# Swapping side chains on a nanobody against a bacterial tautomerase

The target is a bacterial tautomerase enzyme: MAYIEIFPKSAAAQAQLTECCAQLMEMLQDAVRSVFKVPEHDIIIELDQCKVLAFNASAVRAAAVPDVAIKVSTSDVELRPEFQALCDQIVSGWNAQFGDSLGVEVWVSVIEAWGCNLSFD

The starting binder is a nanobody: QVQLQESGGGLVQAGGSLRLSCAASGRTTSIFAVGWFRQAPGKEREFVAAIGMLGGATKYVDSVKGRFTISRDNSKNTVYLEMNSLKPEDTAVYYCGAITIITDKFLDPEEYNYWGQGTQVTVSS

This is the structural model for those sequences.
């Protein structure tokens, strides 16, 4: 399973990604399928609608705040060697689409958690 | 599957303008980028321009910069190539192609999975 969360950091970025959400879904599914070899039905993608309450001051001063953050999570620790390749592919494809108009940052992590169903929640 | 159909080619005098269209059908949400290529007799297919279908970033070959404009209308699944200040050396069959995989190699014809049948552009002096 792969879980993808997309965090636009402004209302403008949110609106832009909403307009192309079907294509955005296809791009991210393609990246995860090709690098992680995860089937499409095991890929979850969410476009977040949160407000940013604060940025760290050093990132703001350096103009290093991304317009969009993408977090990819997997429960499969054996995929760790593929994390950099996934980051590189997503960033490369993103920059080919948006150039300098919409910056992206990609994080990939393992979820080290015990399983939970209705009895845990 | 994606199908592509070019239109808008024809005969024009040097200095004239033409607008080509590439209409996409089928699984159009899978299209990552659309590119225009051209092929003159006895020559290899040459990159002209490309546009990303998500973010709209464009690329052009140097010889057409400032004269050609690529654009898209996602609601019509159509990509346009507006060609101005046409020269006899622009004479070729123009092909549109679609990339359906994540890549930054828009200039490489081997990255394109689908092609239209081509439309002839002839520029007379």
């Amino acid at each position: 399973m792969a879980y993808i969360e997309i965090f636009p950091k402004s209302a403008a970025a949110q609106a832009q990604l909403t307009e192309c959400c079907a294509q955005l879904m296809e791009m991210l599914q393609d990246a995860v399928r090709s690098v992680f070899k995860v089937p499409e039905h095991d890929i979850i993608i969410e476009l977040d609608q949160c407000k940013v309450l604060a940025f760290n001051a050093s990132a703001v001063r350096a103009a290093a705040v991304p317009d969009v953050a993408i977090k990819v999570s997997t429960s499969d620790v054996e995929l760790r060697p593929e994390f950099q390749a996934l980051c590189d592919q997503i960033v490369s494809g993103w920059n080919a689409q948006f150039g300098d108009s919409l910056g992206v940052e990609v994080w990939v992590s393992v979820i080290e958690a015990w399983g939970c169903n209705l009895s845990f929640d | 599957q994606v199908q592509l159909q070019e239109s808008g080619g024809g005969l024009v005098q040097a200095g004239g303008s033409l607008r080509l269209s590439c209409a996409a059908s089928g699984r159009t949400t899978s299209i990552f980028a659309v590119g225009w290529f051209r092929q003159a007799p006895g020559k290899e297919r040459e990159f002209v321009a490309a546009i990303g279908m998500l973010g709209g970033a464009t690329k052009y070959v140097d010889s057409v910069k400032g004269r050609f404009t690529i654009s898209r209308d996602n609601s019509k699944n159509t990509v346009y190539l507006e060609m101005n200040s046409l020269k006899p050396e622009d004479t070729a069959v123009y092909y549109c192609g679609a990339i359906t995989i994540i890549t930054d190699k828009f200039l490489d014809p081997e990255e394109y999975n689908y092609w239209g049948q081509g439309t002839q552009v002839t520029v007379s002096s």

The site is mostly helical, spanning target residues A22 to A31 and Q89 to Q97. The binder rests F32, L54 and I102 against the target's M27, while its CDR2 backbone hydrogen-bonds to the target's Q97. Numbering runs sequentially along each chain, with no antibody scheme.

Every structure and change in binding here is computed, not measured. Each mutant is built from the incumbent, the best design so far.

## S30I, F32Y and G55A

Binder S30 grazes target E26, F32 lies against target M27, G93 and Q97, and G55's backbone bonds to that glutamine. The way I see it, these swaps are a large predicted loss for binding.

No reliable pose emerges. The added hydroxyl or methyl could crowd the interface, but no single swap can be blamed.

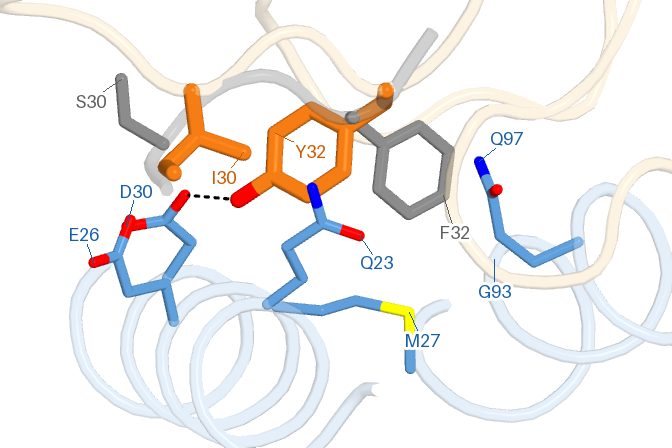
F32Y and S30I are shown with target E26, M27 and Q97, with old side chains gray, new ones orange and target residues blue. The close-ups each come from a single predicted structure, whose polar contacts are dashed; the discussion ignores those that don't recur across predictions.

## T29A and S30K

Binder T29 rests on target A22, and S30 skims target E26. After these swaps, the binder is predicted to bind tighter, and it becomes the incumbent.

A29 keeps the contact with target A22, while K30 forms a salt bridge with target E26. That charge pairing plausibly helps, although the lysine also sits near the target's positive R33. Binder R27 gives up its own bridge to E26, and I102 and D104 lose hydrogen bonds.

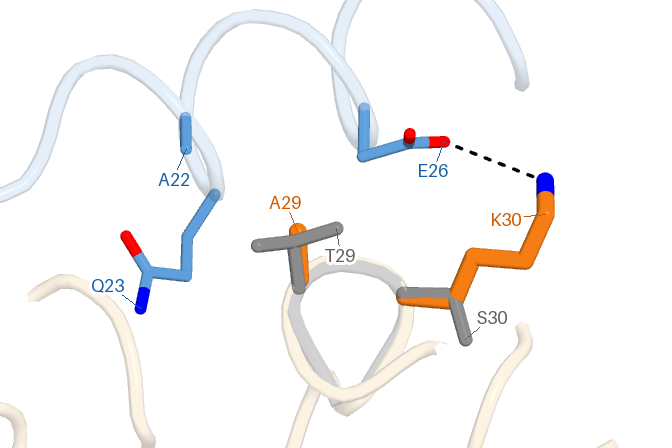
T29A and S30K appear beside target A22, Q23 and E26.

## G52N, A57S and I102N

Binder G52 brushes target Q97, A57 touches it and bonds to its backbone, and I102 leans on target M27 and Q89. Within the binder, these changes sharply decrease predicted affinity.

The mutant cannot be placed with confidence. One possible cause is that a polar amide at 102 makes a poor partner for the target's greasy methionine.

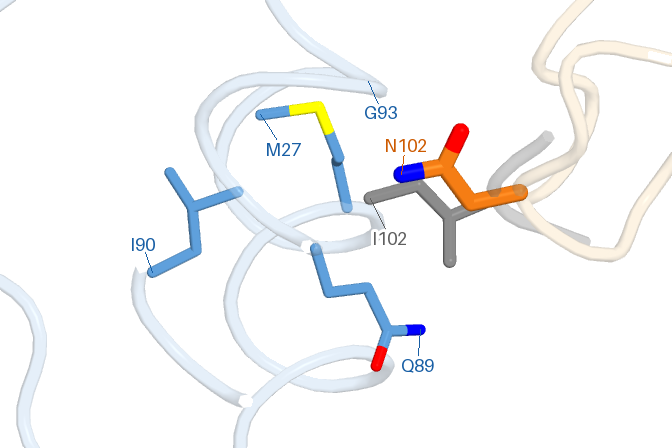
I102N is laid onto the incumbent's pose beside target M27, Q89, I90 and G93.

## F32Y, I102L and T103Y

Binder F32 and I102 share target M27, while T103 only just reaches target A96. Predicted affinity following these swaps turns out much lower.

There is no dependable pose to inspect. F32Y has now appeared in two heavy losses, which casts suspicion on its hydroxyl, though other swaps accompany it both times.

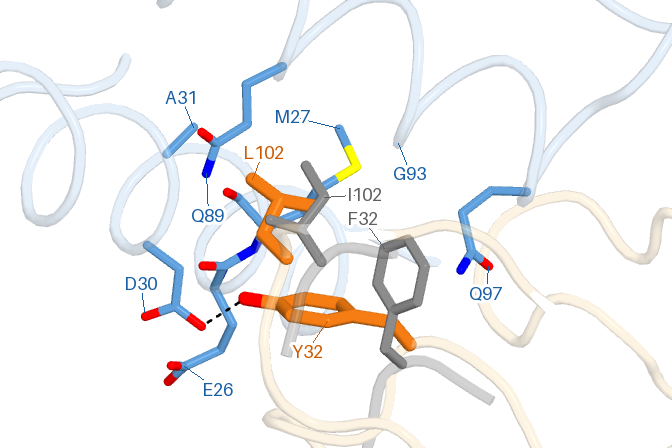
F32Y and I102L are drawn with target M27, Q89, G93 and Q97.

## L54I and G55S

Binder L54 nestles among target Q23, L24, M27, Q97 and F98, and both it and G55 bond to Q97 through their backbones. Against the target, this mutant is predicted to perform far worse than the incumbent.

No convincing complex forms. Branching next to the backbone at 54, or losing glycine's flexibility at 55, may distort the loop.

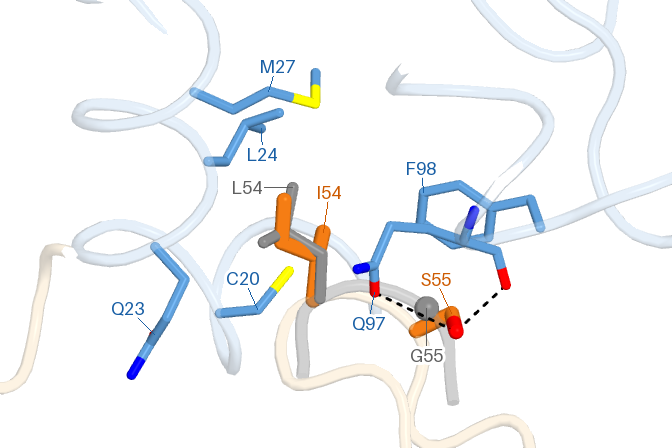
L54I and G55S are shown with target L24, M27, Q97 and F98.

## A29T, A57H and I102V

Binder A29 touches target A22, A57 lies along target Q97, and I102 meets target M27 and Q89. As I see it, this set is a predicted gain for binding, and it carries forward.

The restored T29 hydrogen-bonds to target E26. H57 keeps its backbone bond and spreads across target A96 to G99. Binder V102 bonds through its backbone to target D30, and D104 regains target S92. Histidine's broader surface may help, but its share cannot be separated.

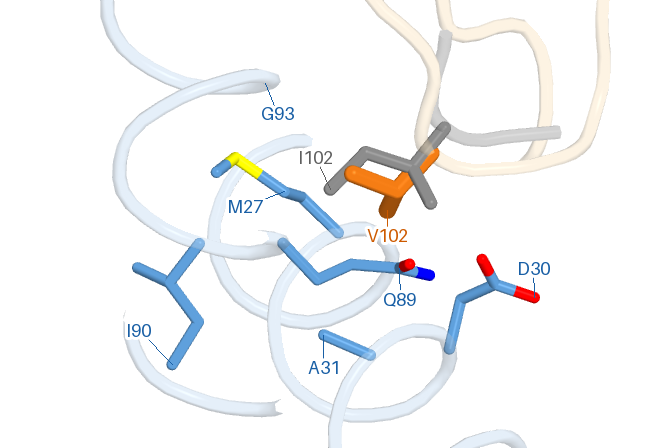
I102V appears with target M27, D30 and Q89.

## G55L, V102F and D104Q

Binder G55 bonds to target Q97, V102 sits against target M27, D30 and Q89, and D104 bonds to target S92. After these swaps, the binder is expected to bind far more loosely.

Its position on the target is unresolved. All three residues grow, so crowding is a reasonable guess.

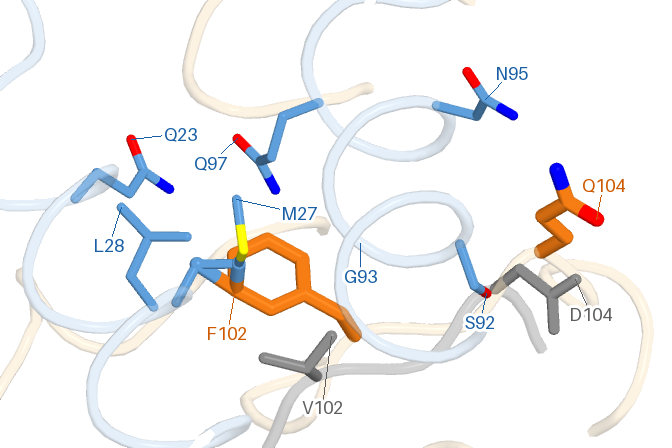
V102F and D104Q are drawn with target M27, S92 and G93.

## T29I, V102P and D104N

Binder T29 hydrogen-bonds to target E26, V102's backbone to target D30, and D104 to target S92. Together these changes greatly decrease the binder's modelled affinity.

The pose shifts. N104 keeps its bond, but I29 has no lasting contact, P102 loses the backbone bond, and F32 leaves target G93 and Q97. Isoleucine lacks a hydroxyl and proline a backbone NH, which may explain the missing bonds.

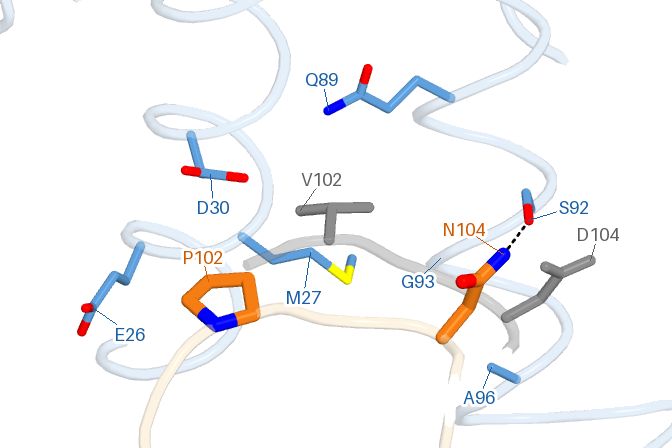
V102P and D104N appear with target E26, M27, D30 and S92.

## K30I, M53V and D104N

Binder K30 sits near the like-charged target R33, M53's backbone bonds to target Q97, and D104 bonds to target S92. Computed affinity following these swaps comes out lower.

I30 rests on target E26, and both hydrogen bonds survive, so the contacts offer little explanation. Perhaps lysine's attraction to nearby acidic residues outweighs its repulsion from the arginine.

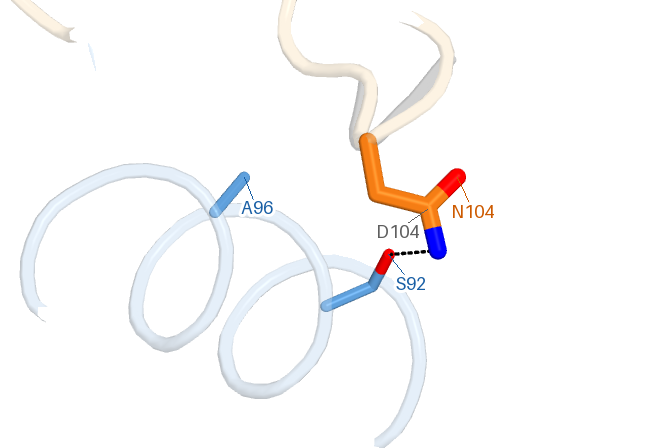
D104N is shown beside target S92 and A96.

## G52A, V102I and L107E

Binder G52 grazes target Q97, V102 contacts target M27, D30 and Q89, and L107 has no regular partner on the target. This mutant is predicted to perform better than the incumbent, and replaces it.

A52 now presses on target Q97, I102 reaches target A31 in place of D30, and F32 adds target A96. Binder M53 loses its backbone bond and H57 some packing, while E107 makes no lasting contact. Small nonpolar additions may fill spare room, though no swap is tested alone.

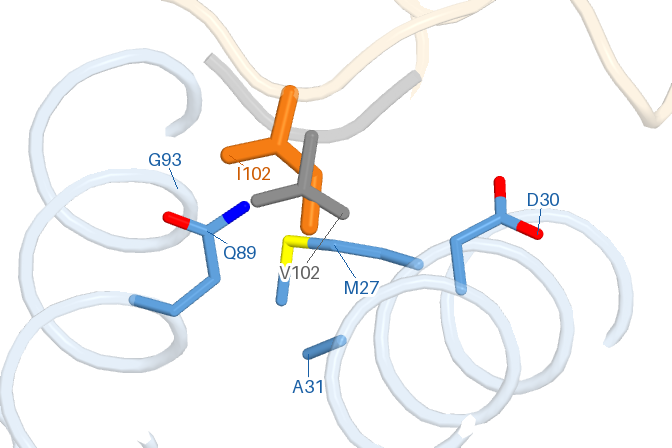
V102I is drawn with target M27, D30, A31 and Q89.

## T29H, F32L and T100I

Binder T29 contacts target A22 and E26, F32 spans target M27, G93, A96 and Q97, and T100 skims target D30. To my eye, this trio is a large predicted loss for binding.

H29 touches target E26 without a hydrogen bond, and I100 stays marginal. L32 keeps its backbone bond but packs only against target M27. Leucine probably cannot cover what the flat ring does, and new contacts elsewhere fail to compensate.

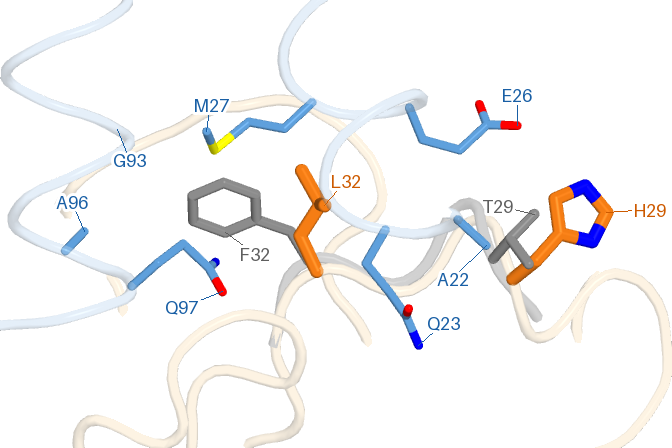
F32L and T29H appear with target E26, M27, G93 and Q97.

## T29F, F32D and G55K

Binder T29 bonds to target E26, F32 bridges target M27 and G93, and G55 bonds to target Q97. After these swaps, the modelled binder holds on far more loosely.

No trustworthy pose results. Burying aspartate's charge where a nonpolar ring sat is likely costly, and the other swaps may add to that.

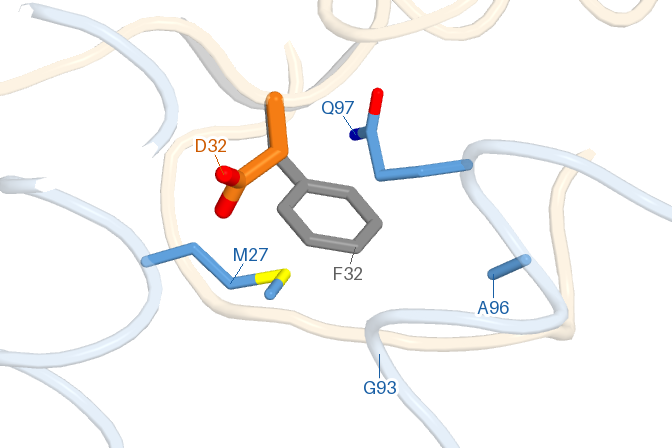
F32D is laid onto the incumbent's pose beside target M27, G93, A96 and Q97.

## L54I, T103D and F106H

Binder L54 sits among target C20, Q23, L24, M27, Q97 and F98. Binder F106 rests on target A96, which T103 brushes. These changes steeply decrease the binder's predicted affinity.

All three new residues keep their partners, yet binder F32 slides off target G93, A96 and Q97 toward E26. Altered shape or added polarity may unsettle the neighboring packing.

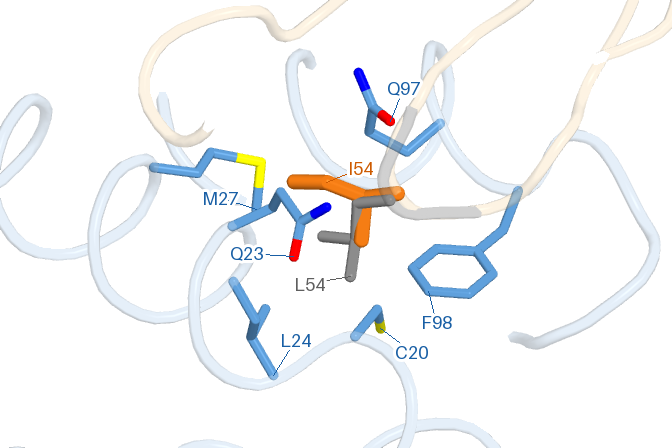
L54I is shown among target C20, Q23, L24, M27, Q97 and F98.

## T103N and F106M

Binder T103 lightly touches target A96, and F106 lies against it. Expected affinity following these swaps turns out far lower.

N103 remains peripheral, M106 has no stable contact, and binder F32 again leaves target G93, A96 and Q97. The F106 ring may brace this side of the interface, although T103 changes in both mutants that remove it.

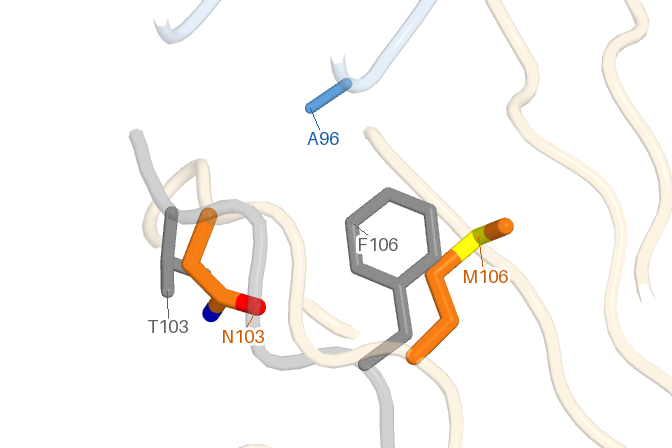
F106M and T103N appear beside target A96.

## G55M and H57A

Binder G55 and H57 both bond to target Q97 through their backbones, and H57 also covers target F98 and G99. Against the target, this mutant is predicted to fare far worse than the incumbent.

It finds no reliable pose. Earlier incumbents dock with alanine at 57, so G55M is the likelier cause, perhaps because this turn needs glycine.

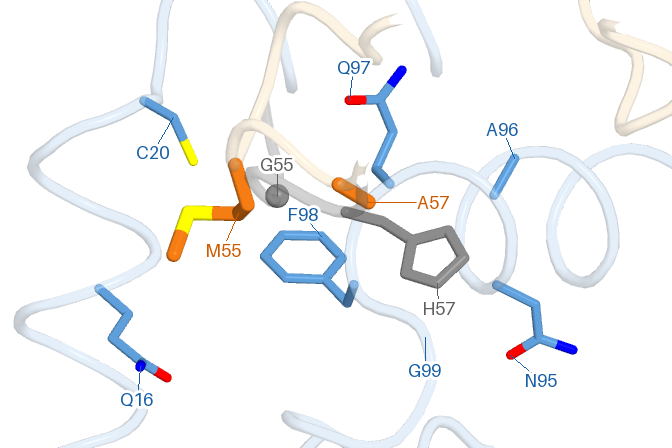
G55M and H57A are drawn with target A96, Q97, F98 and G99.

## The resulting design

The overall best is the G52A, V102I and L107E mutant: QVQLQESGGGLVQAGGSLRLSCAASGRTTKIFAVGWFRQAPGKEREFVAAIAMLGGHTKYVDSVKGRFTISRDNSKNTVYLEMNSLKPEDTAVYYCGAITIITDKFEDPEEYNYWGQGTQVTVSS

It differs from the start by S30K, G52A, A57H and L107E, since positions 29 and 102 return to their original residues. Its predicted binding is far better than the start's, and its interface is modelled with confidence.

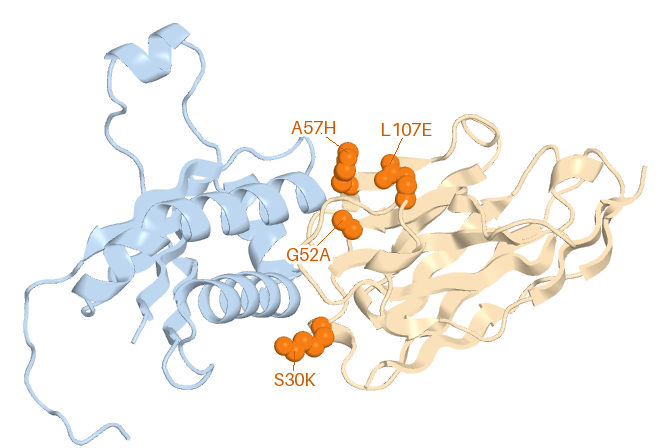
The whole complex shows the target in pale blue and the binder in pale orange, with side chains that differ from the start as orange spheres.

## What this target wants

The predictions favor a nonpolar cluster around target M27: phenylalanine at binder position 32, leucine at 54, and isoleucine or valine at 102. They also favor keeping binder F106 against target A96.

Target Q97 is held by the CDR2 backbone from 54 to 57, with glycines at 55 and 56, a small alanine alongside at 52, and histidine at 57 reaching target F98 and G99. Near the target's acidic E26 and D30, the preferred binder offers a threonine hydroxyl at 29 and a lysine charge at 30.

The predictions argue against adding a side chain at binder position 55, replacing F32, L54 or F106, or putting a polar residue, an aromatic or proline at 102. Even mild-looking swaps such as F32Y, L54I and I102L appear only in heavy predicted losses. Because every mutant combines swaps, each of these preferences remains an inference.